Biochemist: How does a small protein grip an exposed strand edge, which needs backbone hydrogen bonds, while also covering greasy, phenylalanine-rich loops beside it? That is the problem posed by this YokE-like PH domain-containing protein from unclassified Candidatus Saccharibacteria.

The target sequence: MDKGTEKLYDVAIKAHDILFSANTVFPFTLFPNTITIDREKVTIVHRPFFRMAKIVSVRIHDLLNVESDVGPFFGTLHLTSRYFLNNPESINFLWRSETAKAQRLLQGYIIAQHEKVNCSNIPKDELIVLLDDLGRGASD

The starting minibinder: EIIDKDGYEVIYIPEGSLEENIEEFDELAERLLKAAGGNKKLRKLVNLILEFNLEEAIEEYEEYEEYEEENQ

In silico complex, binder last:
Amino acid sequence: MDKGTEKLYDVAIKAHDILFSANTVFPFTLFPNTITIDREKVTIVHRPFFRMAKIVSVRIHDLLNVESDVGPFFGTLHLTSRYFLNNPESINFLWRSETAKAQRLLQGYIIAQHEKVNCSNIPKDELIVLLDDLGRGASD
Amino acid sequence: EIIDKDGYEVIYIPEGSLEENIEEFDELAERLLKAAGGNKKLRKLVNLILEFNLEEAIEEYEEYEEYEEENQ
């Protein structure tokens, strides 16, 4: 089996552990942008034109900060990595509740990394609850 | 090969030229404005949304062109 096929198989296996996914709201974005969080990375898909996409993946290990700007109906996430401090990656016009959930999960991951918690052995459903709880800690 | 040089991965999937993509955008914009009908406030809101999205889309296309030049 060649190396390219092995990489695709590995990506497909990891994609099955999606912890969270959300699309931006039409018509405030004309084509859906997507944020996806799995065990290894955060992926943001931007679709500025019908026939064009930009896919950005940030490894969770490299994630330093997550911020949200939340309005009455919608929110925006801003991600900061140690490699792009000056140009944070963002996704706008998610539903307010989806913005908050994504922020809590990513904040939970950042906290878990600072505390050196090994998340790889935690089942998916328990991991989602743990990360959500960790991300809420500052708000209580 | 997965590139880990900048601590993240970026993949572009472009089809068509900037001009072709703007033409398709304009066709969608016309349909949205027609759906707004004669409501002046709704048409103004739709135009603001369209201007913002188009400006962002052109910036993204220009970013892609810079990326492609650096990799040729």
């Amino acid at each position: 089996m060649d190396k390219g096929t092995e990489k695709l198989y590995d990506v497909a296996i990891k994609a099955h552990d999606i912890l969270f996914s959300a699309n931006t709201v039409f018509p405030f974005t004309l084509f859906p942008n997507t944020i996806t969080i799995d065990r290894e990375k955060v992926t943001i898909v931007h679709r500025p034109f019908f026939r064009m996409a930009k896919i950005v993946s940030v490894r969770i290990h490299d994630l330093l900060n997550v911020e949200s700007d939340v309005g009455p109906f919608f929110g925006t996430l801003h991600l900061t990595s140690r490699y792009f401090l000056n140009n944070p990656e963002s996704i706008n016009f998610l539903w307010r509740s989806e913005t908050a959930k994504a922020q809590r999960l990513l904040q939970g991951y950042i906290i878990a990394q600072h505390e050196k918690v090994n998340c790889s052995n935690i089942p998916k459903d328990e991991l989602i609850v743990l990360l959500d709880d960790l991300g809420r800690g500052a708000s209580d | 090969e997965i590139i880990d040089k900048d601590g993240y991965e970026v993949i572009y999937i472009p089809e068509g030229s900037l001009e072709e993509n703007i033409e398709e955008f304009d066709e969608l914009a016309e349909r949205l404005l027609k759906a707004a009908g004669g409501n002046k406030k709704l048409r103004k809101l739709v135009n603001l949304i369209l201007e913002f999205n188009l400006e962002e889309a052109i910036e993204e296309y220009e970013e892609y062109e810079e990326y492609e030049e650096e990799n040729q």

Structural biologist: All structures and binding changes here are predictions, not measurements. The binder lays its first strand along the target's and sets two helices against the loops.

Biochemist: What does the binder mutant E15F/E24Q do?

Structural biologist: Predicted affinity falls. In the binder's loop, F15 keeps the backbone bond to target R51, but E20 and the now neutral Q24, both in the first helix, lose their salt bridges to it. That arginine may prefer acidic neighbors.

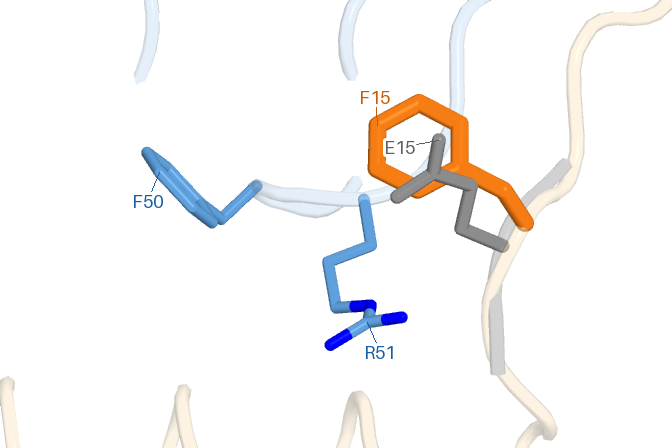
E15F beside target F50 and R51, with the old side chain gray, the new one orange and target residues blue. The close-ups each come from a single predicted structure, whose polar contacts are dashed; the discussion ignores those that don't recur across predictions.

Biochemist: And V10E/A57V?

Structural biologist: It comes out far behind in the prediction, with no reliable placement. Binder V10 lay against target K54 and V56, and A57, in the second helix, against target P48 and F49. A branched valine might crowd that loop, but either edit could be responsible.

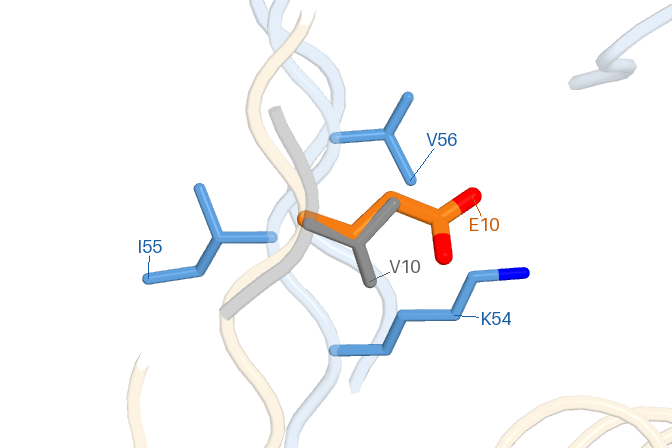
V10E with target K54, I55 and V56.

Biochemist: What about N21Q/N53D?

Structural biologist: Predicted affinity falls. Binder Q21 still meets target F49, but D53 loses asparagine's hydrogen bond to the target F28 backbone and only grazes L30. Aspartate lacks the amide donor, which may explain the loss.

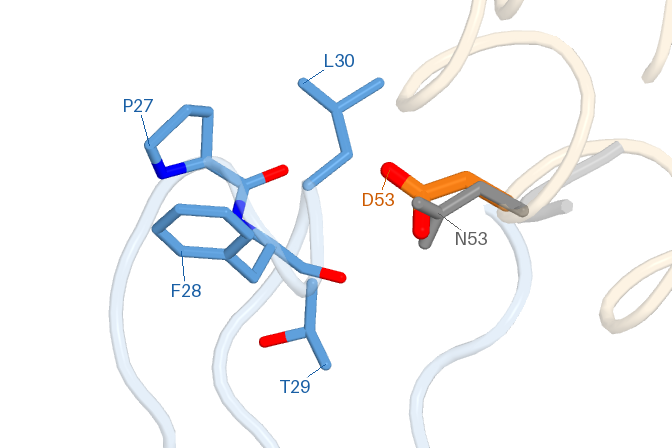
N53D with target P27, F28, T29 and L30.

Biochemist: Y8H/F25A/L50Q/E63L?

Structural biologist: Predicted affinity falls sharply, and the complex is uncertain. Binder Y8 covered target V56, V58 and F84; F25 and L50 shared target L30; E63 paired with target K54. Losing both nonpolar surface and a salt bridge is plausibly costly.

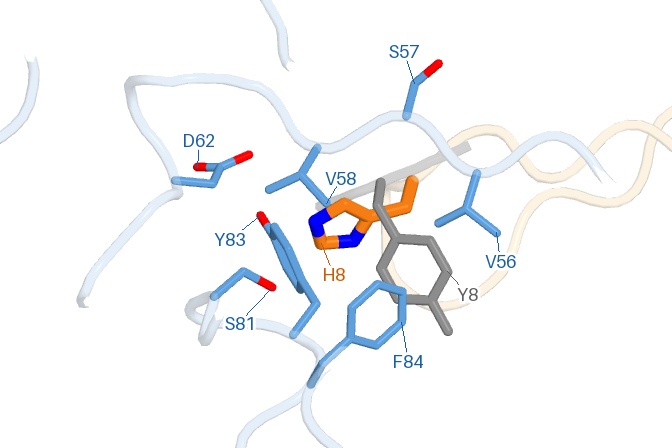
Y8H with target residues including V56, V58 and F84.

Biochemist: How does Y12W/A57S fare?

Structural biologist: It comes out ahead in the prediction and becomes the best design so far. On the binder's strand, the broader W12 reaches target M52 as well as K54. S57 keeps alanine's contacts and adds a hydrogen bond to the target P48 backbone. Either could help.

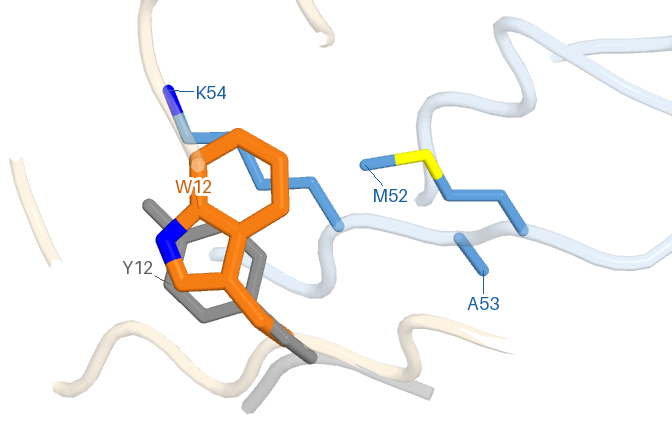
Y12W with target M52, A53 and K54.

Biochemist: On that background, V10E/G16A?

Structural biologist: Predicted affinity rises, and both edits stay. Binder E10 rests against the positively charged target K54. Where glycine hardly reached target R51, A16 contacts it and forms a backbone bond; binder N21 also bonds to that backbone. Since E10 is tolerated here, A57V looks the likelier culprit earlier, though the backgrounds differ.

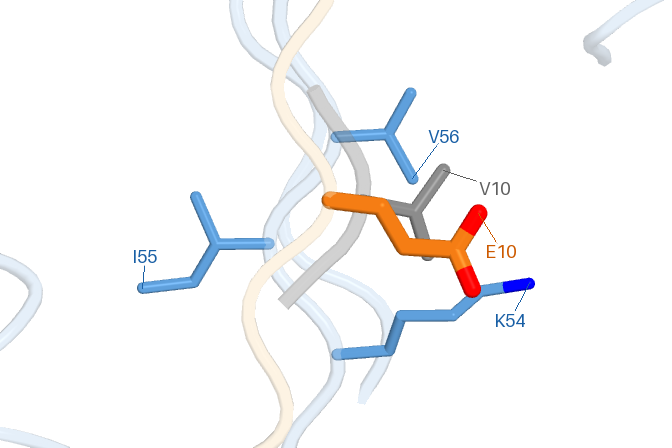
V10E beside target K54, I55 and V56.

Biochemist: D6F/S57Y?

Structural biologist: Predicted affinity falls steeply, with no dependable binding arrangement. Binder D6 only brushed target R59 and Y83, whereas S57 sat snugly against target P48 and F49. I suspect tyrosine is too large there.

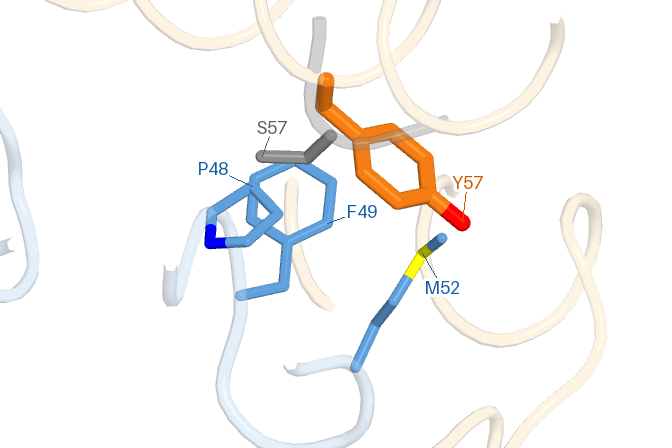
S57Y with target P48, F49 and M52.

Biochemist: And K5E/E9R/L54F/S57Q?

Structural biologist: This mutant lands far behind in the prediction, its position unresolved. Binder K5 and L54 were peripheral, and E9 bonded through its backbone to target S57. Enlarging the binder's own S57 is again suspect, though the charge reversals and added ring cloud the matter.

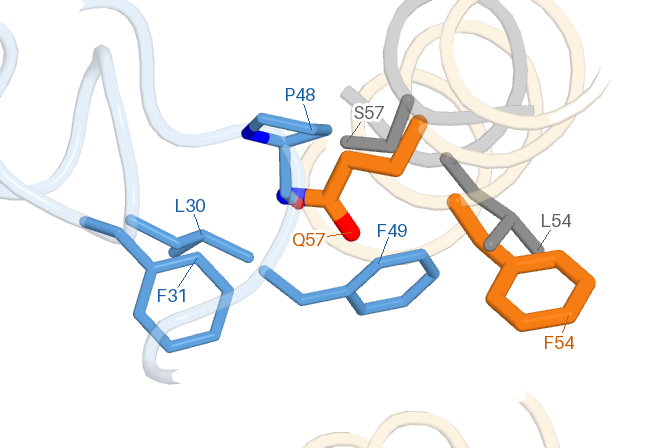
S57Q and L54F with target L30, F31, P48 and F49.

Biochemist: What happens with E9Q/L18A?

Structural biologist: Predicted affinity falls. Binder Q9 preserves the strand pairing, but A18 loses leucine's contact with target F49, and binder N21 releases the target R51 backbone. Alanine is probably too short to cover the ring.

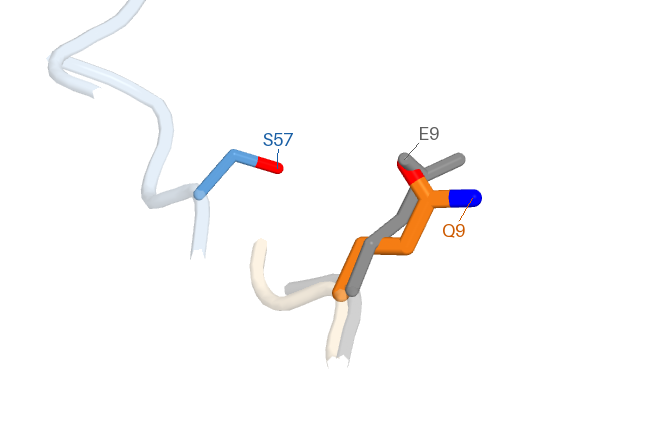
E9Q with target S57.

Biochemist: L28V/E55K/E60I/Y61W?

Structural biologist: Predicted affinity rises, making this the best design so far. Binder W61 spans target F49 as well as M52, and I60 offers target P48 a nonpolar neighbor. The salt bridge from position 60 to target K54 goes, but binder E10 gains one. V28 keeps target L30 and F31 while losing F26, and K55 makes no lasting contact. The credit cannot be divided.

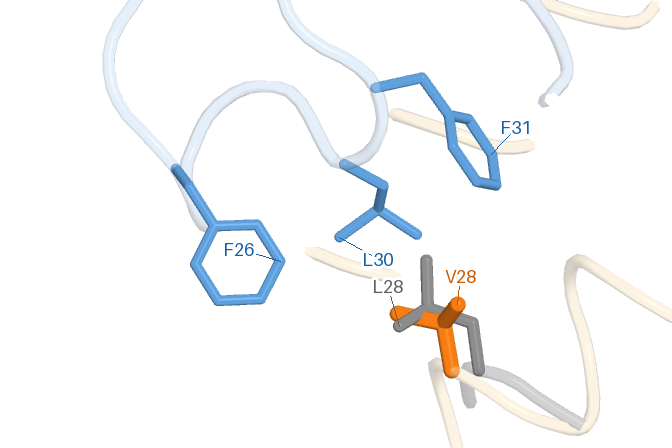
L28V with target F26, L30 and F31.

Biochemist: What about I13P/E63W?

Structural biologist: It comes out far behind in the prediction. Proline has no backbone NH, and binder P13 loses the bond to target A53 and the contact with I55. The strand pairing shifts, apparently pulling binder Y8 off target V56 and F84. W63 still touches target K54 but cannot form a salt bridge.

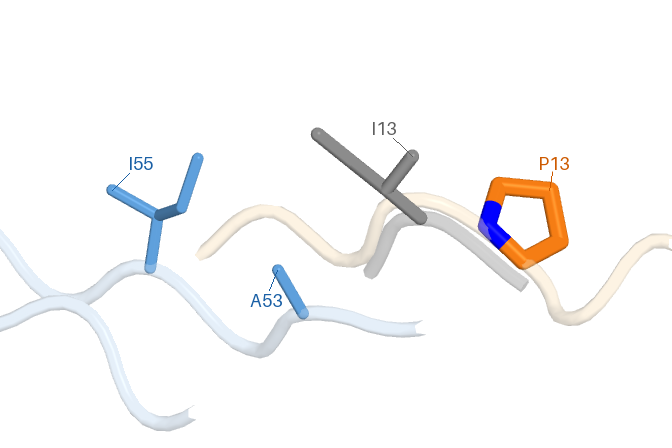
I13P with target A53 and I55.

Biochemist: S57V/I58L/I60V/E63Q?

Structural biologist: Predicted affinity falls a long way, and no trustworthy complex emerges. These second-helix edits remove the hydroxyl that bonded to target P48, shorten the side chain beside it and neutralize a partner of target K54. Binder I58 was marginal. Valine at 57 is suspect again, without being isolated.

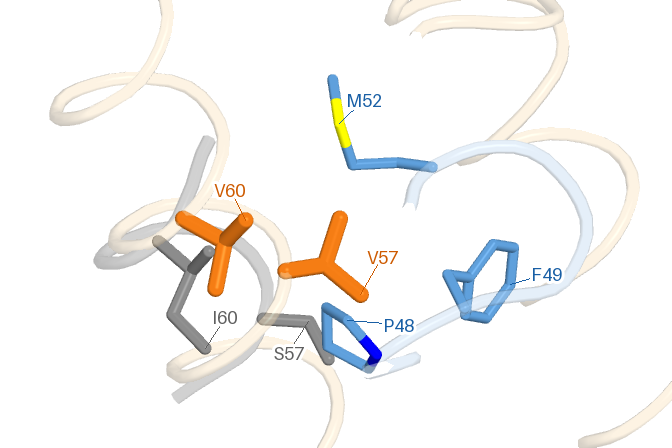
S57V and I60V with target P48, F49 and M52.

Biochemist: And D4L/P14E?

Structural biologist: The prediction puts it far behind. Neither binder residue made much contact, before or after, so direct interactions explain little. Elsewhere, binder G7 loses its backbone bond to target R59, E10 its salt bridge and I13 its contact with target I55. Perhaps proline helped shape the strand's end.

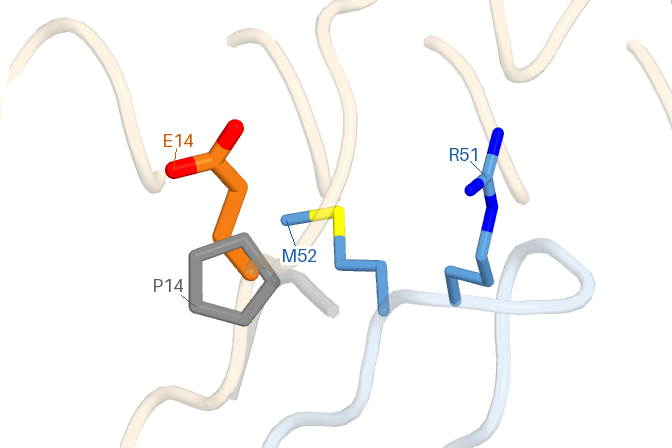
P14E with target R51 and M52.

Biochemist: How about E9L/S57G?

Structural biologist: Predicted affinity falls sharply. Binder L9 keeps its backbone bond to target S57, but G57 loses the bond to target P48 and scarcely reaches that loop. Glycine may also loosen the helix, whose L50 leaves target L30.

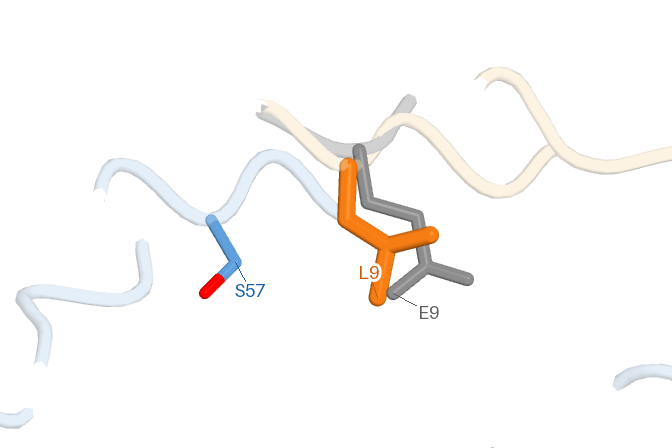
E9L with target S57.

Biochemist: N21Q/S57G?

Structural biologist: This also comes out far behind in the prediction. Binder Q21 retains its contacts and adds a bond to the target M52 backbone, yet G57 again loses hold of target P48 and F49. The repeated pattern points toward the glycine.

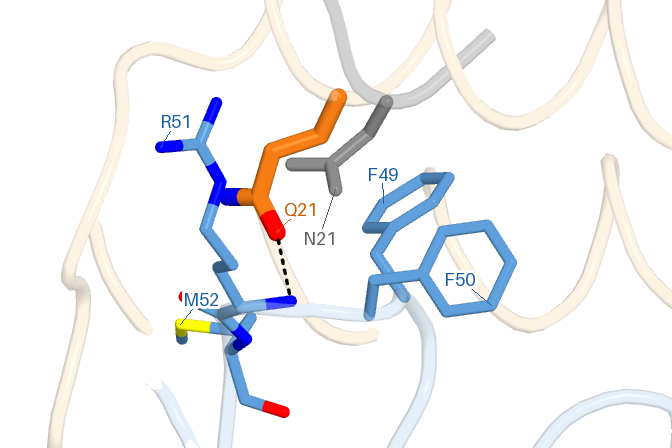
N21Q with target F49, F50, R51 and M52.

Biochemist: And E9L/V28L?

Structural biologist: Predicted affinity falls. Binder L9 still pairs with the target strand, while L28 trades target F31 for F50. Binder L32 leaves target F26, and E10 loses its salt bridge, as in the other E9L mutant. Neither edit is clearly to blame.

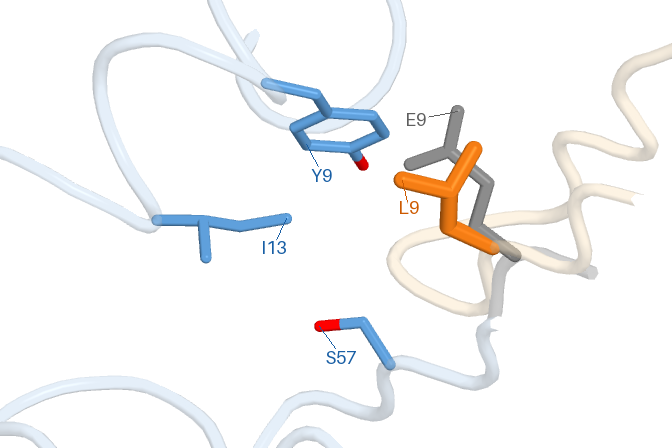
E9L with target Y9, I13 and S57.

Biochemist: Which design is best overall?

Structural biologist: The one carrying V10E/Y12W/G16A/L28V/E55K/A57S/E60I/Y61W. It comes out far ahead of the start in the prediction, with a confidently modelled interface.

Its sequence: EIIDKDGYEEIWIPEASLEENIEEFDEVAERLLKAAGGNKKLRKLVNLILEFNLKESIEIWEEYEEYEEENQ

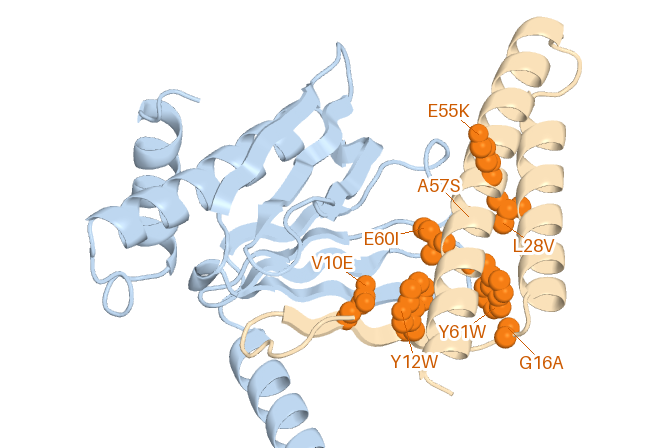
The final complex, with the target pale blue, the binder pale orange and side chains that differ from the start as orange spheres.

Biochemist: So what does this target want?

Structural biologist: The predictions favor an unbroken binder strand, with positions 7, 9, 11, 13 and 15 bonding to the target backbone from R59 to R51. They favor aromatics at binder 8, over target V56, V58 and F84, and at 12 and 61, around target M52. Nonpolar binder residues at 18, 22, 25, 28, 32, 49, 50 and 60 cover the target's loops, especially L30 and F49.

On the polar side, they favor binder glutamates at 10 and 63 for target K54 and at 24 for target R51, asparagines at 21 and 53, and serine at 57, small yet able to bond to target P48.

They disfavor proline at binder 13, aspartate at 53, trimming the large nonpolar residues at 18 and 25, and glycine, branching or bulk at 57. Because edits always came in groups, each single-position preference remains an inference.